# Editing an antibody Fv against a DUF1330 domain-containing protein

Target sequence: MPKGYVIITEDIKDPAGMAEYAKAAGPTMGGATILAVDQKAEVVEGTWHGTQTVVLEFPSVEAAREWYFSDAYQAAAKIRQSVADCNGVILSGFSS

Starting Fv: VH: EVQLQESGPSLVKPSQTLSLTCSVTGDSKSNNYWNWIRKFPGNKLEYMGYIDYSGDTYYSPSLKSRISITRDTSKNQHYLQLNSVTSEDTATYYCASSKVLFKIRFFYWGQGTTLTVSS VL: DIVMTQSHKFMSTSVGHRVSITCKASQDIRILVAWYQQKPGQSPKLLIYWADDRHTGVPDRFTGSGSGTDFTLTISNVQSEDLADYFCQQGYGENATFGGGTKLEIK

A model of the two together, with the target as the first chain:
Amino acid sequence: MPKGYVIITEDIKDPAGMAEYAKAAGPTMGGATILAVDQKAEVVEGTWHGTQTVVLEFPSVEAAREWYFSDAYQAAAKIRQSVADCNGVILSGFSS
Amino acid sequence: EVQLQESGPSLVKPSQTLSLTCSVTGDSKSNNYWNWIRKFPGNKLEYMGYIDYSGDTYYSPSLKSRISITRDTSKNQHYLQLNSVTSEDTATYYCASSKVLFKIRFFYWGQGTTLTVSS
Amino acid sequence: DIVMTQSHKFMSTSVGHRVSITCKASQDIRILVAWYQQKPGQSPKLLIYWADDRHTGVPDRFTGSGSGTDFTLTISNVQSEDLADYFCQQGYGENATFGGGTKLEIK
């Protein structure tokens, strides 16, 4: 099965409030691998949204969707959205 | 996890420059801040500053005129310099790591090295 | 600078008892507090972060509580090896600051 990827960019407005998000999100993350967290991504062309970029890997796109739309993660996502302006995408990897 | 070990002289004369090395081993699998913290006789802890994974630095306002933190990424080492020391700089010096994720400033401490400033 | 105040420099207790160590911040720091244990001759070790999350390997008898400005580290069923200095620390500002420490003595 192709892997699923989630990329979230965060324009953090309330850095202290991100700790509340981290506490809520942490328990939901058992199926994910954090591939990158970078607060100083080098913009090589165009413009890039956010002060932080997060890249997550899941066993499949279906696993990524189940996680993102779960009640537990959506409760955490509301906290994240209250303290940061965010963009997010789910991407499909290649079949290996 | 990472392991942190401080090294350097145990004695420095007043008006000289204090120079310490932090050696990092292990794999954090994350971006980190690389911090220096000191503990004075009498148990007071003072945060000194950091160098981060991109090479940017932060220095405590009380030390900003005298402190320099640098790194050598090929050696996995960070360096503390403190200029114009006095007996008030006598302390145990620690390097410490903290995670960049969520800008968390909770520290994982090295072994510590005691440095005395005396004539 | 955010001042962290531990009002008791010393506390004394007996094995099996409960003790609470307090820490007050000079401003609202949400949950951005950590607690450290430093045993004689050792470096500080992280016990609690985000006010109440236990670091890996820390016994359940250590609990953290509080938010905003008032924080507490509670040690239940105190053991003789809990003889140490205990420090709170704020992670809110870029310039971290520490409480003055509370030395726990065990009789």

The site on this DUF1330 domain-containing protein has two main parts: a mostly helical stretch from Asp14 to Lys23, and a strand and loop from Val37 to Glu42, with Gln52 nearby. Binder residues carry H: or L: for the heavy or light chain and are numbered sequentially along each. Target residues have no prefix.

Every structure and effect here is computed, by comparing predicted interfaces, and none is measured. Each variant is judged against the current lead, initially the starting Fv.

## 1. L:Arg30 to Ile

Given L:Arg30 to Ile, the variant is expected to fall far short of the current lead in binding. In CDR-L1, the arginine forms a salt bridge with Asp14 and rests against Ala16. Isoleucine cannot pair with an acid, a plausible cause, but the new complex is too uncertain to read contacts from.

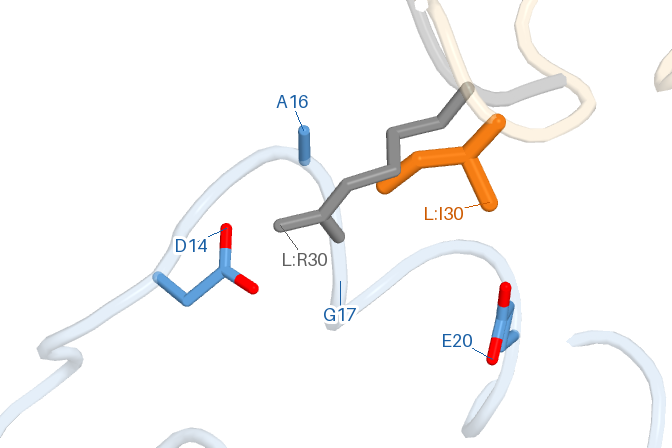
L:Arg30 to Ile near Asp14, Ala16 and Glu20, with the old side chain gray, the new one orange and target residues blue. Dashes in these pictures mark polar contacts in a single prediction; the description keeps to bonds found in a majority of the models.

## 2. H:Tyr53 to Glu

Carrying H:Tyr53 to Glu, the binder is predicted to attach less firmly. This CDR-H2 tyrosine lies against Asp38 and hydrogen-bonds to it and to the backbone of Gln39 and Lys40. Glutamate holds none of these contacts, and H:Asn31 loses its bond to the Val37 backbone. Losing the ring and hydroxyl probably loosens this edge.

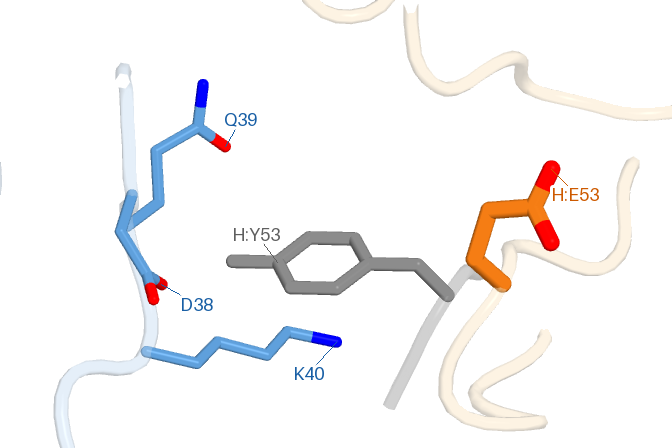
H:Tyr53 to Glu beside Asp38, Gln39 and Lys40.

## 3. L:Arg30 to Asn

Predicted affinity decreases following L:Arg30 to Asn. Asparagine only grazes Ala16 and Glu20, and the Asp14 salt bridge is gone. It does less harm than isoleucine, perhaps because it is polar, but both results suggest a need for arginine's reach and charge.

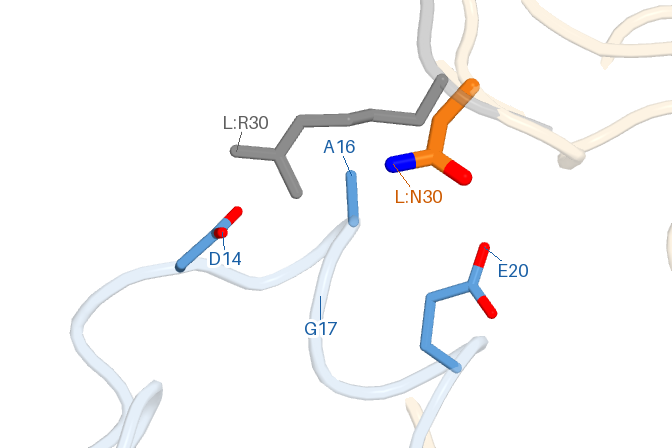
L:Arg30 to Asn with Asp14, Ala16 and Glu20.

## 4. H:Tyr53 to Asn

Put simply, H:Tyr53 to Asn should make the modelled binder stick less tightly. As with glutamate, the contacts from Asp38 to Lys40 vanish, along with the H:Asn31 bond. Since asparagine is neutral, charge repulsion cannot explain both results, and the missing tyrosine is the likelier cause.

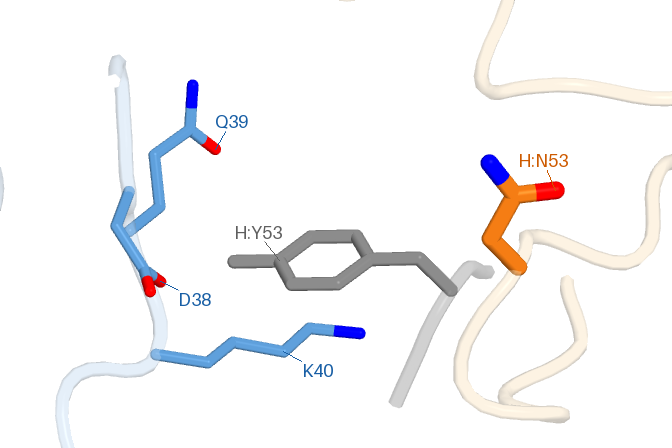
H:Tyr53 to Asn next to Asp38, Gln39 and Lys40.

## 5. H:Tyr53 to Pro

With H:Tyr53 to Pro, the variant is expected to bind far more weakly than the current lead. No reliable placement emerges. Proline removes the tyrosine's hydrogen bonds and restricts the backbone, so it may also distort CDR-H2.

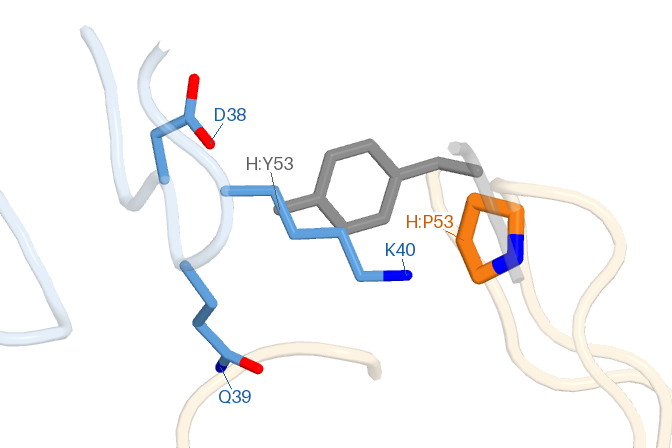
H:Tyr53 to Pro with Asp38, Gln39 and Lys40.

## 6. H:Phe102 to Pro

Carrying H:Phe102 to Pro, the binder is predicted to hold on less firmly. The CDR-H3 phenylalanine covers Met18, Tyr21 and Ala22, whereas proline makes no lasting contact. H:Val100 also shifts from Gln39 to Val37, which H:Leu101 leaves. Both lost hydrophobic contact and a reshaped loop could contribute.

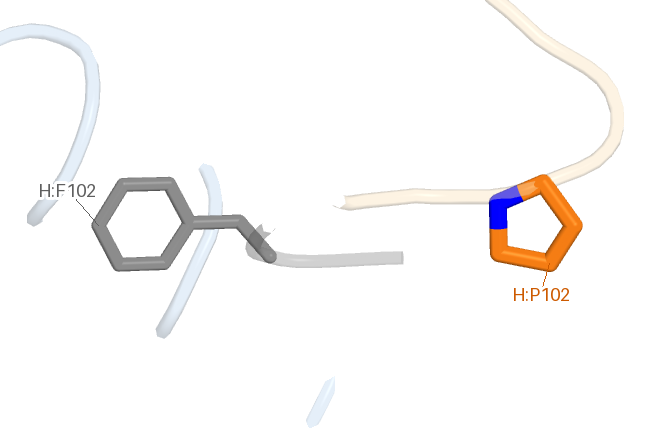
H:Phe102 to Pro, with the old binder laid onto the new pose and no target residue close enough to draw.

## 7. L:Trp50 to Ile

Computed affinity drops following L:Trp50 to Ile. In CDR-L2, the tryptophan spans Ala19, Ala22 and Lys23 on the helix. Isoleucine keeps Ala19 and Lys23 but misses Ala22, and two heavy-chain hydrogen bonds to Gln39 and Lys40 disappear. Small alanines leave a shallow surface that a broad ring probably covers better.

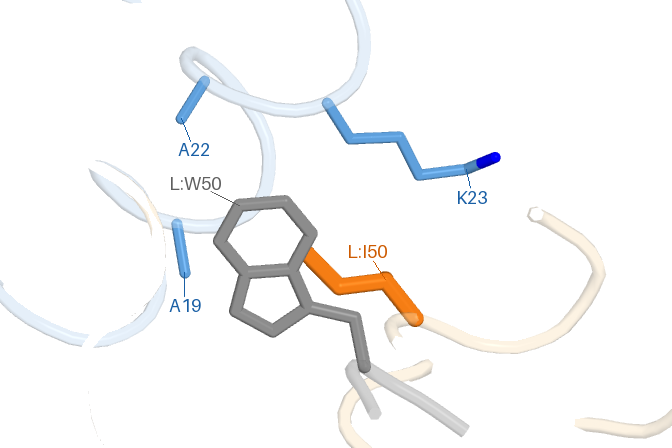
L:Trp50 to Ile against Ala19, Ala22 and Lys23.

## 8. L:Asp53 to Trp

L:Asp53 to Trp leaves the binder sticking about as before, by prediction. This CDR-L2 position trades a salt bridge with Lys23 for packing against Lys23 and Pro27. The bridge may be dispensable because L:Asp52 pairs with the same lysine. The edit is not kept.

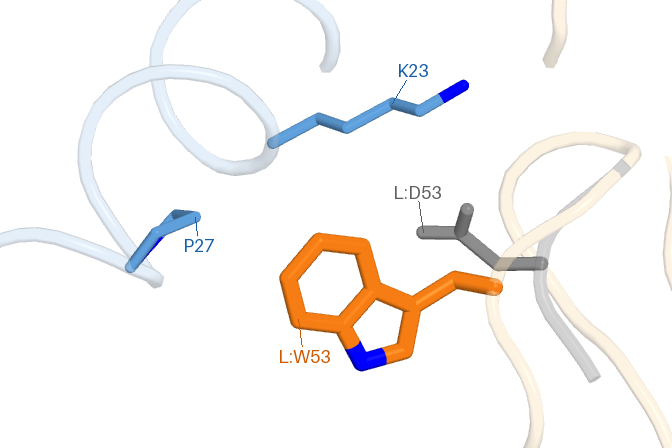
L:Asp53 to Trp near Lys23 and Pro27.

## 9. H:Lys103 to Tyr

Given H:Lys103 to Tyr, the variant is expected to surpass the current lead in binding. The CDR-H3 lysine only leans on Gln39. Tyrosine nestles against Met18, Ala19, Ala22 and Gln52, and hydrogen-bonds to Gln52. A ring with a polar tip seems to suit this nonpolar patch bordered by an amide.

There are costs: H:Phe102 gives up Met18, H:Leu101 leaves Val37, and H:Val100 loses its backbone bond to Gln39. The variant becomes the current lead.

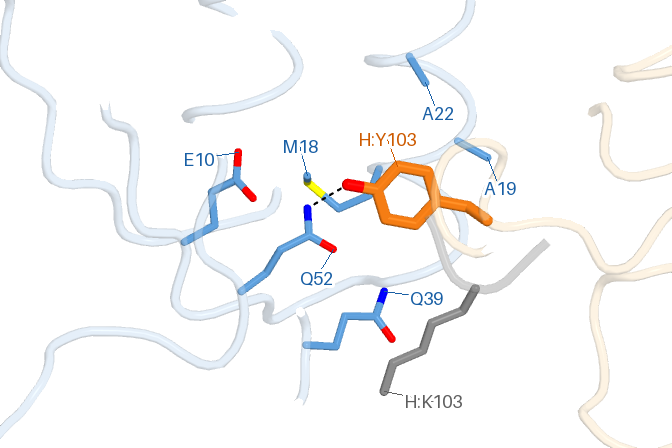
H:Lys103 to Tyr among Met18, Ala19, Ala22, Gln39 and Gln52.

## 10. L:Leu32 to Pro

Carrying L:Leu32 to Pro, the binder is predicted to attach much less firmly. The leucine sits against Ala16, and the variant yields no trustworthy complex. One small contact hardly explains so large a loss, so proline may be disturbing CDR-L1, which also carries L:Arg30.

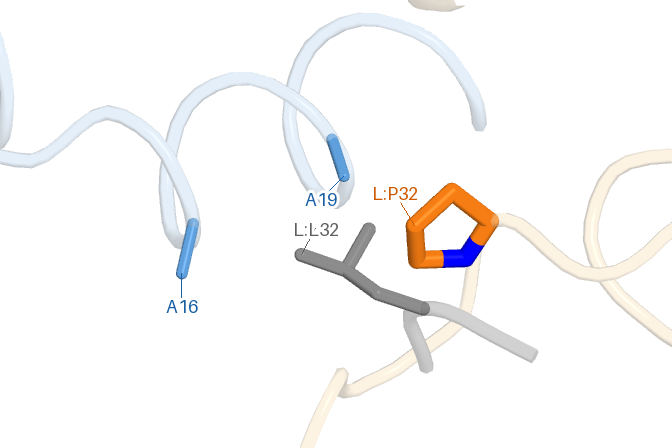
L:Leu32 to Pro beside Ala16 and Ala19.

## 11. L:Trp50 to Glu

Predicted affinity falls sharply following L:Trp50 to Glu. In the current lead, the ring lies over Ala22 and Lys23. Glutamate makes only a hydrogen bond to Lys23 through its own backbone, with no salt bridge, and H:Tyr103 cedes Met18 to H:Phe102. Opposite charge apparently cannot replace the ring's coverage.

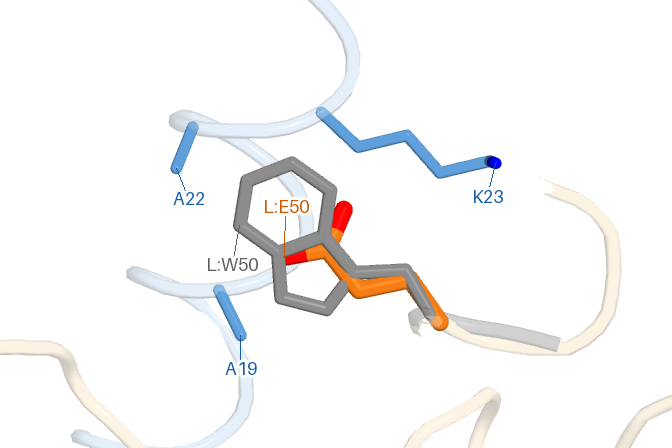
L:Trp50 to Glu with Ala19, Ala22 and Lys23.

## 12. L:Trp50 to Ala

Put simply, L:Trp50 to Ala makes the modelled binder stick far less tightly. Alanine just brushes Lys23, and H:Tyr103 again loses Met18. All three replacements point to a need for a large nonpolar surface, which isoleucine, tested in the earlier lead, partly supplied.

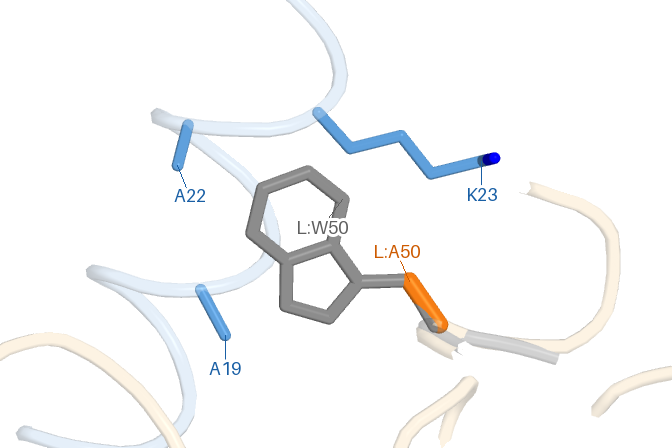
L:Trp50 to Ala facing Ala19, Ala22 and Lys23.

## 13. H:Tyr53 to Asn

Given H:Tyr53 to Asn, now alongside H:Tyr103, the variant is expected to fall short of the current lead in binding. The tyrosine here also rests on Lys40. Asparagine again loses every steady contact, and H:Asn31 releases Val37. The improved CDR-H3 does not appear to make this anchor redundant.

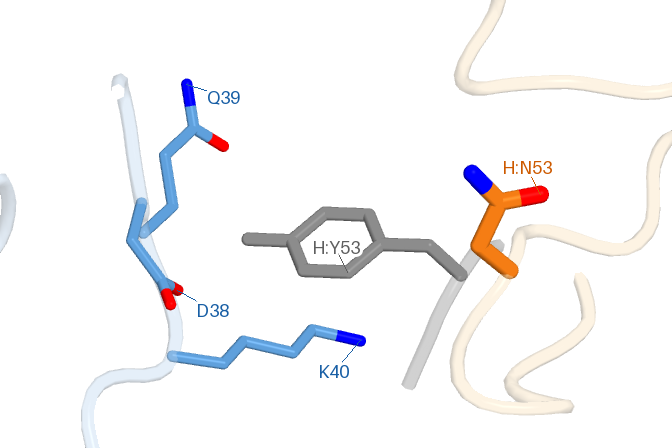
H:Tyr53 to Asn alongside Asp38, Gln39 and Lys40.

## 14. H:Asn31 to Arg

Carrying H:Asn31 to Arg, the binder is predicted to grip less firmly. This CDR-H1 position swaps its hydrogen bond to the Val37 backbone for a salt bridge with Asp38. Meanwhile H:Tyr53 loses its packing against Asp38 and Lys40 and its bond to the Lys40 backbone. The new bridge seems to cost more than it adds.

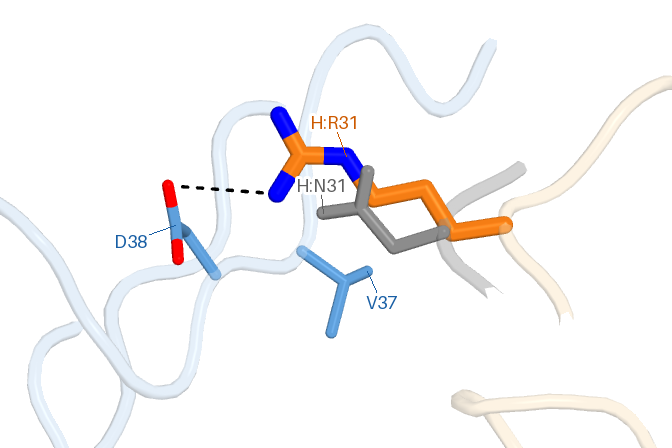
H:Asn31 to Arg near Val37 and Asp38.

## 15. H:Ser54 to Arg

Computed affinity increases following H:Ser54 to Arg. The CDR-H2 serine simply rests against Lys40. Arginine keeps that contact, hydrogen-bonds to the Lys40 backbone and forms a salt bridge with Asp38. H:Tyr53 gives up only its packing against Lys40, so this is probably a less disruptive route to Asp38 than H:Arg31. The edit joins H:Tyr103 in the current lead.

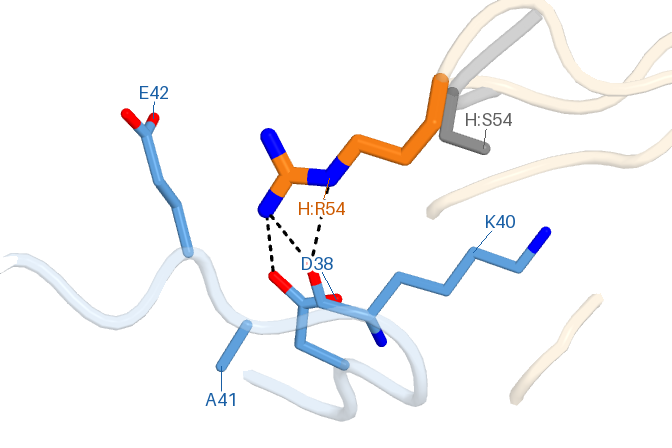
H:Ser54 to Arg with Asp38, Lys40, Ala41 and Glu42.

## 16. L:Asp53 to Ala

Put simply, L:Asp53 to Ala is predicted to leave binding about as tight as before. The Lys23 salt bridge disappears and nothing replaces it. With tryptophan and alanine both tolerated, this bridge likely contributes little. The current lead keeps its aspartate.

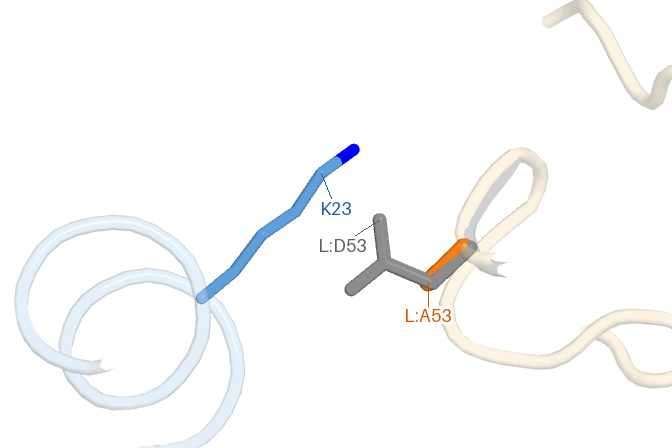
L:Asp53 to Ala beside Lys23.

## 17. H:Leu101 to Gly

Given H:Leu101 to Gly, the variant is expected to roughly equal the current lead in binding. The CDR-H3 leucine contacts Ile34, while glycine only skims Gln39. H:Tyr103 loses Met18 and Ala22, but H:Val100 gains Val37 and H:Phe102 gains Ile12 and Pro15. These shifts may cancel out, and the edit is not kept.

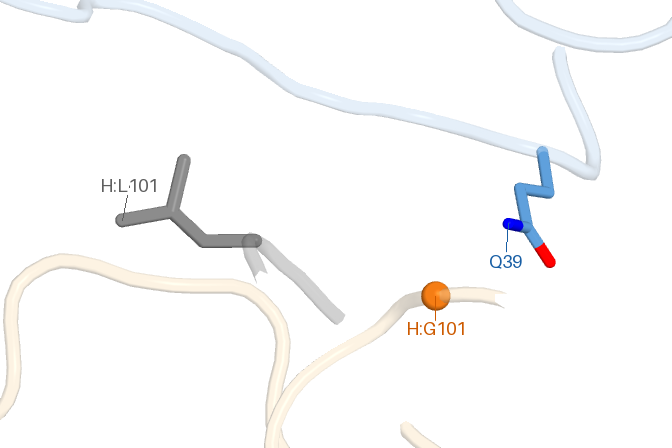
H:Leu101 to Gly near Gln39, with the old binder laid onto the new pose.

## 18. H:Ile104 to Gly

Carrying H:Ile104 to Gly, the binder is predicted to attach more firmly. The isoleucine only grazes Ala19, and glycine makes no steady contact, so direct contacts don't explain the gain. L:Trp50 regains Ala19 and H:Leu101 moves from Ile34 to Val37, suggesting that less bulk or a more flexible CDR-H3 lets the neighbors settle. The edit is kept.

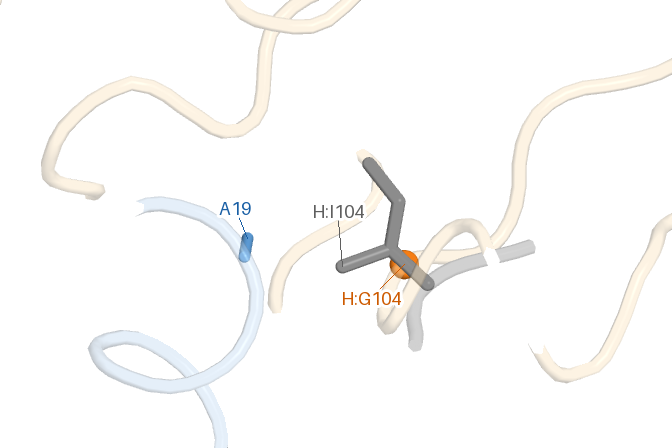
H:Ile104 to Gly next to Ala19.

## The resulting design

The best design combines H:Lys103 to Tyr, H:Ser54 to Arg and H:Ile104 to Gly. It is predicted to bind far better than the starting Fv, with a confidently modelled interface.

Final Fv: VH: EVQLQESGPSLVKPSQTLSLTCSVTGDSKSNNYWNWIRKFPGNKLEYMGYIDYRGDTYYSPSLKSRISITRDTSKNQHYLQLNSVTSEDTATYYCASSKVLFYGRFFYWGQGTTLTVSS VL: DIVMTQSHKFMSTSVGHRVSITCKASQDIRILVAWYQQKPGQSPKLLIYWADDRHTGVPDRFTGSGSGTDFTLTISNVQSEDLADYFCQQGYGENATFGGGTKLEIK

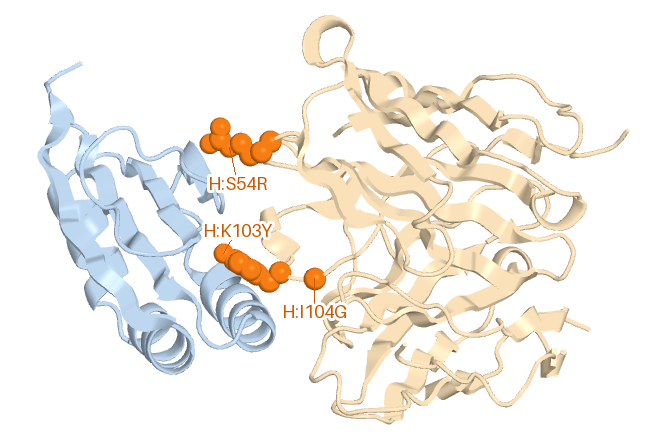
The whole final complex, with the target pale blue, the binder pale orange and side chains that differ from the start as orange spheres.

## What the predictions favor

On the helix, the predictions favor broad aromatics: L:Trp50 over Ala19, Ala22 and Lys23, and H:Tyr103 reaching from Met18 to Gln52. They also favor a long, positive side chain at L:30, where arginine ends up bridging both Asp14 and Glu20.

Along the strand and loop, they favor H:Tyr53 for packing and hydrogen bonds, H:Arg54 to pair with Asp38, and the short, polar H:Asn31 at the Val37 backbone. H:Asp52 and H:Asp56 pair with Lys40, though neither was varied. Glycine is preferred to isoleucine at H:104, while L:53 and H:101 tolerate the replacements tried.

The predictions argue against shrinking L:Trp50 or H:Tyr53, neutralizing L:Arg30, and placing proline at H:53, H:102 or L:32. They also disfavor adding a salt bridge that unseats an existing anchor, as H:Arg31 appears to do.